# Redesigning an antibody Fv against an IDEAL domain-containing protein

The target was an IDEAL domain-containing protein from Bacillales: MEWPNFYSNTYGTNNQQVSGLLSEMLIDEQVRLYRKRTLYQEIDEALAEKDKERFLVLTNELREIMAYEAT

The starting Fv, numbered sequentially along each chain, was: VH: EVQLQQSGTVLARPGTSVKMSCKASGYIFTDYDMHWVKQRPGQGLEWIGSIDPGTGKTNYKQKFKGKAKLTAVTSASTAYMEVNSLTNEDSAVYYCTRTFLGIGLDYWGQGTLVTVSA VL: DIQMTQTTSSLSASLGDRVTIGCRASQDIDEYLNWYQQKPDGAVRLLIYYADLLESGVPSRFSGSGSGTHFSLTISNLEQEDIGTYFCHQTKSLPWTFGSGTKLEIK

Every structure and binding effect here was computed, and none was measured.

## H:L101I and H:I103S

Our first candidate, bearing H:L101I and H:I103S, was predicted to stick about as well as the template, our best design so far. H: and L: mark the binder's heavy and light chains, and residues without a prefix belong to the target.

Both replacements sat in CDR-H3. H:I101 kept the leucine's packing on Y40 and I43 but touched D44 instead of L62. H:S103 gave up hydrophobic contact with F55 for a hydrogen bond to R63, while L:Y32 gained one to the backbone of L47. Gains and losses may have cancelled, and the template stayed.

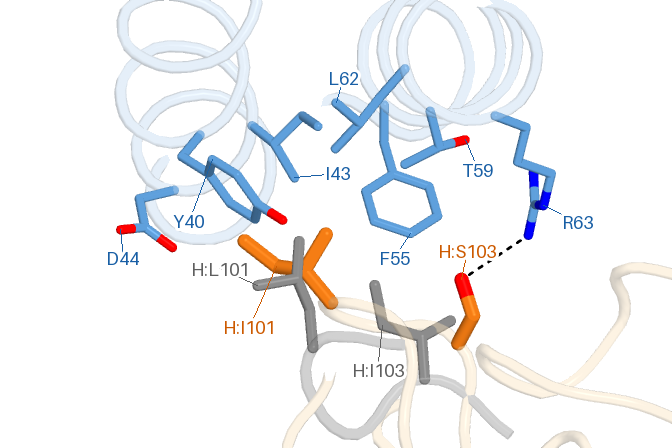
H:L101I and H:I103S near target Y40, I43, D44, F55, L62 and R63, with old side chains gray, new ones orange and target residues blue. These views use one predicted model apiece and draw its polar contacts as dashes; the discussion ignores those that don't recur across predictions.

## H:L101I and L:T91S

With H:L101I and L:T91S, the modelled interface was likely better than the template's. H:I101 again traded L62 for D44, while position 91 in CDR-L3 made no lasting contact as threonine or serine. Elsewhere, H:I28 reached A70, L:Y32 settled against L47, and L:E55 formed a salt bridge with R63. So the benefit may have been indirect, though we could not assign it to either replacement. This candidate became the template.

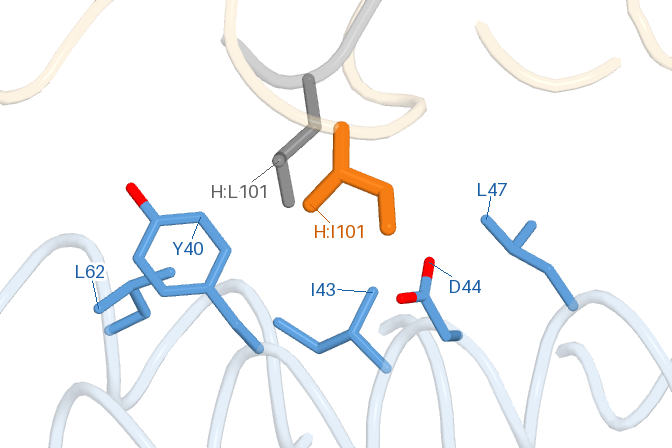
H:L101I near target Y40, I43, D44, L47 and L62.

## H:Y32K and L:Y50F

Computationally, the candidate carrying H:Y32K and L:Y50F compared very unfavorably with the template. In CDR-H1, H:Y32 had rested on M66. In CDR-L2, L:Y50 had covered L47, K52 and F55 and hydrogen-bonded to K52 through the backbone. The candidate gave no reliable bound structure, so we had no new contacts to read. A charge beside methionine or the missing hydroxyl could have been responsible. We kept the template.

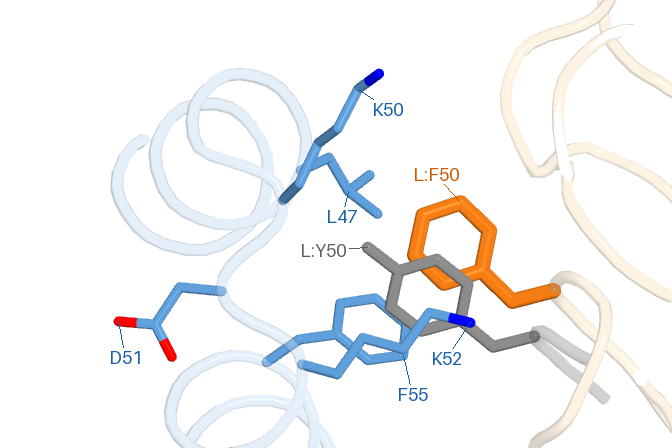
L:Y50F near target L47, K52 and F55.

## H:G104M and L:E31D

The variant with H:G104M and L:E31D showed better predicted binding. In CDR-L1, the shorter aspartate kept the salt bridge with K52 and now packed against that lysine too. In CDR-H3, methionine just grazed R63, where glycine had made no stable contact. A snugger charge pair or the added bulk might have helped, and both replacements entered the template.

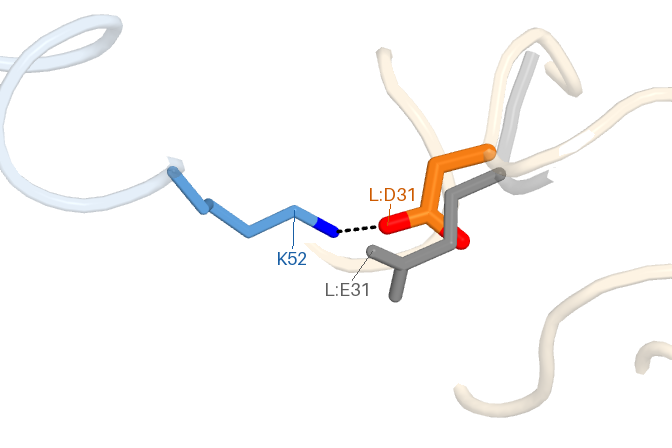
L:E31D beside target K52.

## L:Y32L and L:Y50D

For L:Y32L with L:Y50D, the prediction was a large impairment. The leucine in CDR-L1 lost the tyrosine's contact with L47. L:D50 kept the backbone hydrogen bond and the F55 contact and even formed a salt bridge with K52, but it no longer packed on L47 or K52. L:Y49 picked up F55, while L:D30 lost its salt bridge with K50. A new charge pair apparently could not repay the lost aromatic packing, and the template stood.

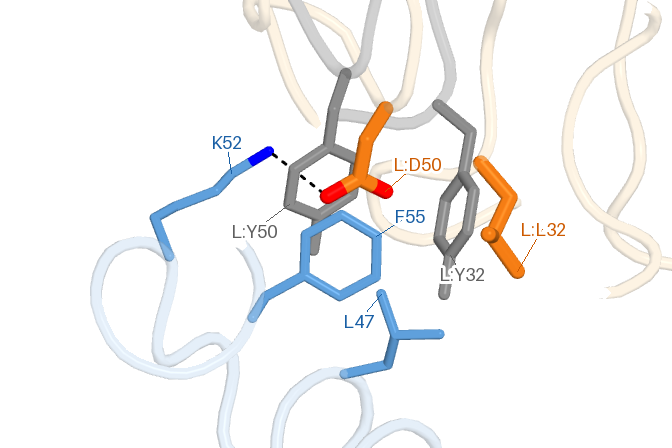
L:Y50D and L:Y32L near target L47, K52 and F55.

## H:G26F and H:D31E

Modelled in complex, the candidate with H:G26F and H:D31E was seemingly no different as a binder. Phenylalanine at heavy position 26 only brushed A70, as glycine had. In CDR-H1, glutamate did what aspartate had done: it paired with K36, packed on M66 and sat near the like charge of E69. Either acid seemed to fit, and we left the template alone.

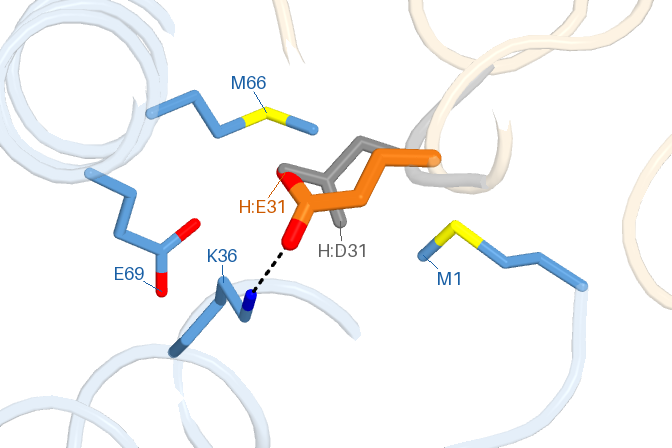
H:D31E near target K36, M66 and E69.

## H:D31L and L:D52G

The binder bearing H:D31L and L:D52G was expected to stick worse than the template. Leucine kept the M66 contact and removed the like charge near E69, but it could not pair with K36. Glycine in CDR-L2 gave up a salt bridge with K52. L:Y49 gained packing on F55, yet the two lost charge pairs probably mattered more. Neither replacement was kept.

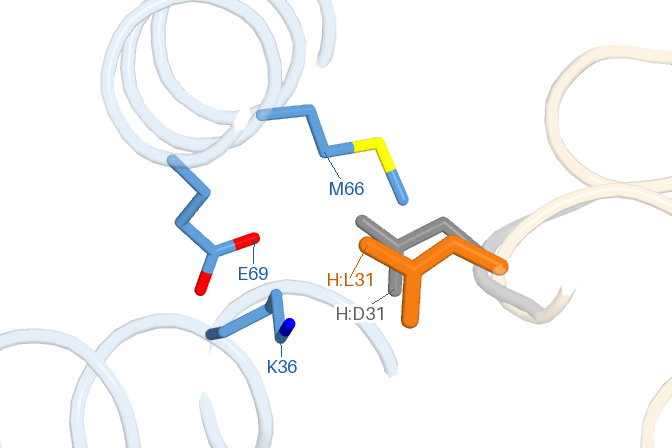
H:D31L near target K36, M66 and E69.

## H:D31L and L:D30G

With H:D31L and L:D30G, the computed interface was far worse than the template's. Again the leucine held M66 and lost K36. This time glycine in CDR-L1 removed the salt bridge to K50, in a target loop, and packing also disappeared between L:Y32 and L47 and between L:L53 and K52. That suggested L:D30 helped seat its neighbors. The template remained.

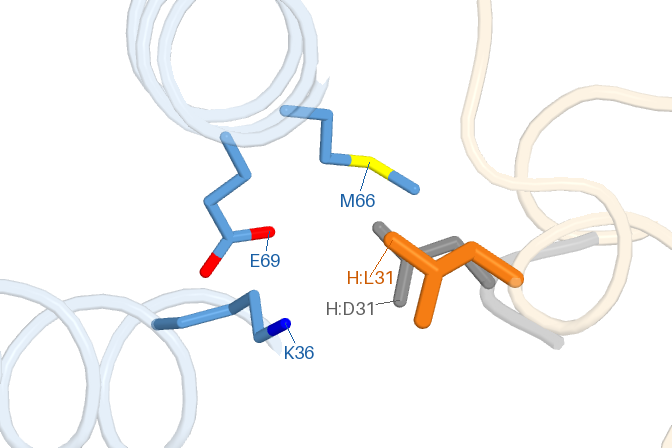
H:D31L with target K36, M66 and E69 around it.

## H:I101L and L:D31E

Computationally, the candidate carrying H:I101L and L:D31E bound comparably to the template. Both replacements restored starting residues. H:I101, by now lying on Y40 and F55, gave way to a leucine on Y40, I43 and L62. L:E31 kept the K52 salt bridge without the packing, and H:D106 gained a salt bridge with R63.

Both positions seemed tolerant of these close relatives. The earlier gains may therefore have owed something to L:S91 and H:M104, although neither was tested alone. The template kept H:I101 and L:D31.

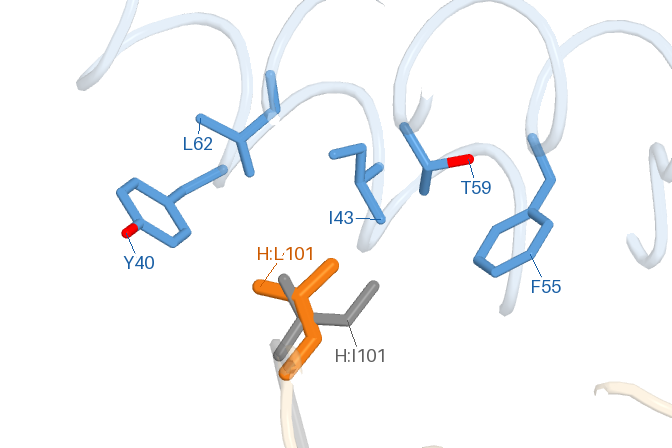
H:I101L near target Y40, I43, F55 and L62.

## H:D31Y and L:Y50Q

The variant with H:D31Y and L:Y50Q showed poorer predicted binding. H:Y31 stayed on M66 and hydrogen-bonded to K36 and E69, but the salt bridge was gone. L:Q50 kept the backbone hydrogen bond and F55 while losing its packing on L47 and K52. H:F100 also came off M66, and L:Y32 off L47. Neutral hydrogen bonds seemed a poor exchange for a charge pair and all that packing, so we moved on with the same template.

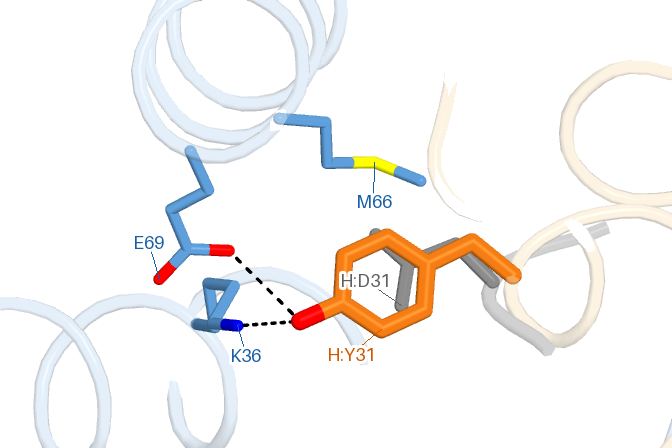
H:D31Y near target K36, M66 and E69.

## L:Y50P and L:D52N

For L:Y50P with L:D52N, the models pointed to a severe impairment. Proline, which has no backbone NH to donate, lost the hydrogen bond to K52 and retained only F55. L:N52 hardly reached K52, and L:D31 lost its salt bridge there as well. L:Y49 gained F55, but the grip around the lysine had largely come apart, which plausibly explained the drop. The template was unchanged.

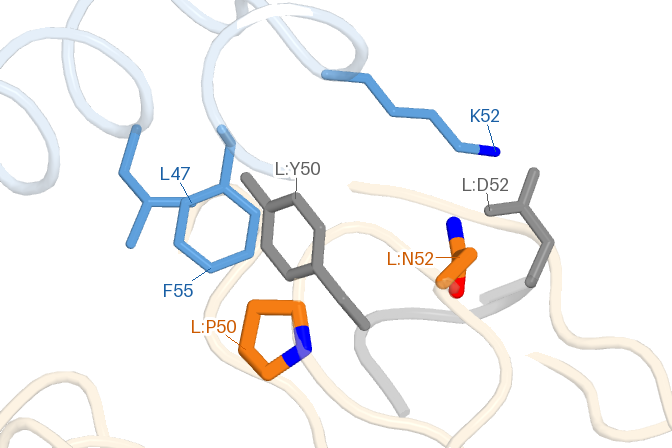
L:Y50P and L:D52N near target L47, K52 and F55.

## H:F100I and L:D52N

In the modelled complex, the candidate with H:F100I and L:D52N seemed about as strong a binder as the template. The smaller isoleucine in CDR-H3 lost T59 but kept L62, R63 and M66. With L:Y50 present, L:N52 replaced the K52 salt bridge with a hydrogen bond. H:D106 paired with R63, and L:Y49 packed on F55. So the asparagine could be tolerated, which cast suspicion on proline in the previous candidate. We retained the template.

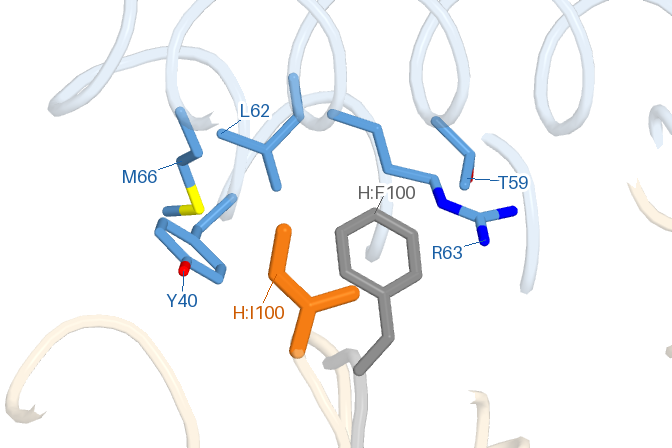
H:F100I near target T59, L62, R63 and M66.

## H:D31L and L:E55Q

The binder bearing H:D31L and L:E55Q was predicted to stick far worse than the template. Leucine once more kept M66 without pairing with K36. In CDR-L2, glutamine resembled glutamate in size but lacked its charge, and the R63 salt bridge dwindled to a faint touch. L:L53 also slipped off K52. Removing two acids from basic partners was the likely cost, and both replacements were dropped.

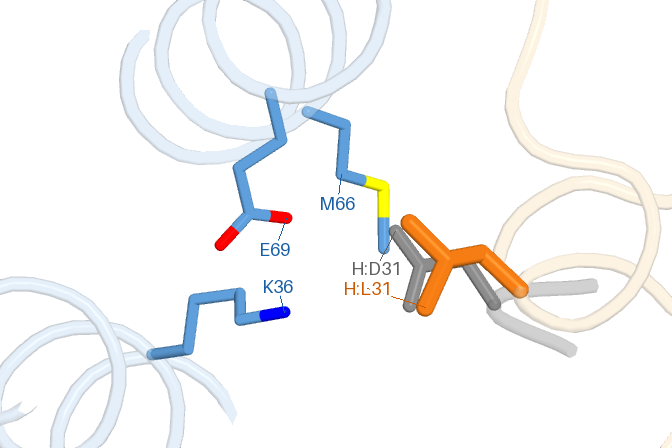
H:D31L alongside target K36, M66 and E69.

## H:T99D and L:Y49N

With H:T99D and L:Y49N, the predicted interface was likely better than the template's. Position 99 in CDR-H3 made no persistent contact before or after. The framework residue L:Y49 had only skimmed F55, L56 and R63, and asparagine still skimmed F55 and R63. L:L53 actually lost its packing on K52. The contacts did not explain this gain. Both replacements were carried into the template.

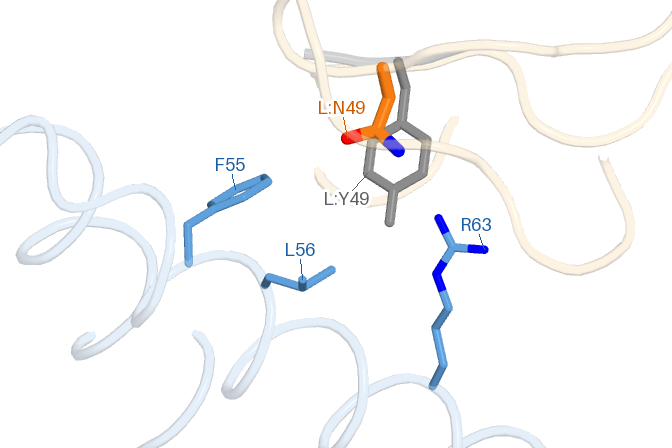
L:Y49N near target F55, L56 and R63.

## H:I103L and L:E55R

Computationally, the candidate carrying H:I103L and L:E55R bound much less favorably than the template. Leucine in CDR-H3 packed on L47 and F55, as isoleucine had. Arginine, however, put a positive charge where glutamate had paired with R63, and it made no lasting target contact. The charge reversal was the likelier cause, though it was not isolated. The template stayed.

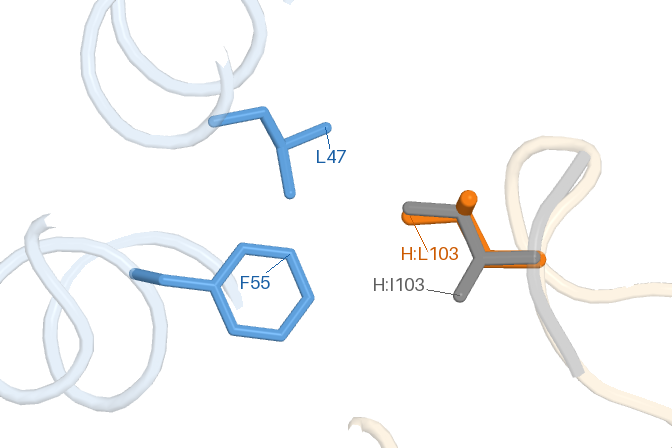
H:I103L near target L47 and F55.

## The resulting design and what the target favored

The best design overall carried H:T99D, H:L101I, H:G104M, L:E31D, L:Y49N and L:T91S. It was predicted to bind far better than the start, with a confidently modelled interface.

Its sequence was: VH: EVQLQQSGTVLARPGTSVKMSCKASGYIFTDYDMHWVKQRPGQGLEWIGSIDPGTGKTNYKQKFKGKAKLTAVTSASTAYMEVNSLTNEDSAVYYCTRDFIGIMLDYWGQGTLVTVSA VL: DIQMTQTTSSLSASLGDRVTIGCRASQDIDDYLNWYQQKPDGAVRLLINYADLLESGVPSRFSGSGSGTHFSLTISNLEQEDIGTYFCHQSKSLPWTFGSGTKLEIK

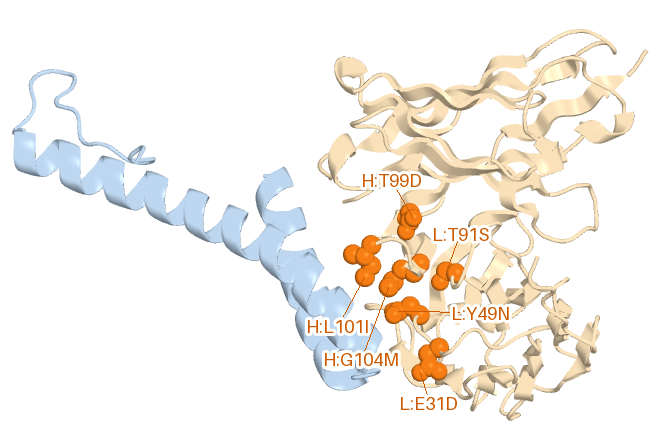
The final complex, with the target pale blue, the binder pale orange and side chains that differ from the start shown as orange spheres.

So what did this target want? Every candidate changed two residues, so the lessons for single positions were inferences. The predictions favored hydrophobic cover for its helices: H:F100 on T59, L62, R63 and M66, H:I101 and H:I103 on F55, and L:L53 on F55 and L56. Isoleucine seemed acceptable at heavy position 100, and leucine at 101. Tyrosines supplied further packing, with H:Y32 on M66, L:Y32 on L47, and L:Y50 across L47, K52 and F55. Every candidate that replaced L:Y50 was predicted to bind worse.

Around that surface, the predictions favored acids facing the target's basic residues: H:D31 for K36, L:D30 for K50, L:D31 and L:D52 for K52, and L:E55 for R63. Either acid seemed to serve at position 31 of either chain, and asparagine could stand in at L:D52 with L:Y50 intact. What the predictions argued against was replacing those tyrosines, removing the acids that faced K36, K50 and R63, or putting a positive charge opposite R63.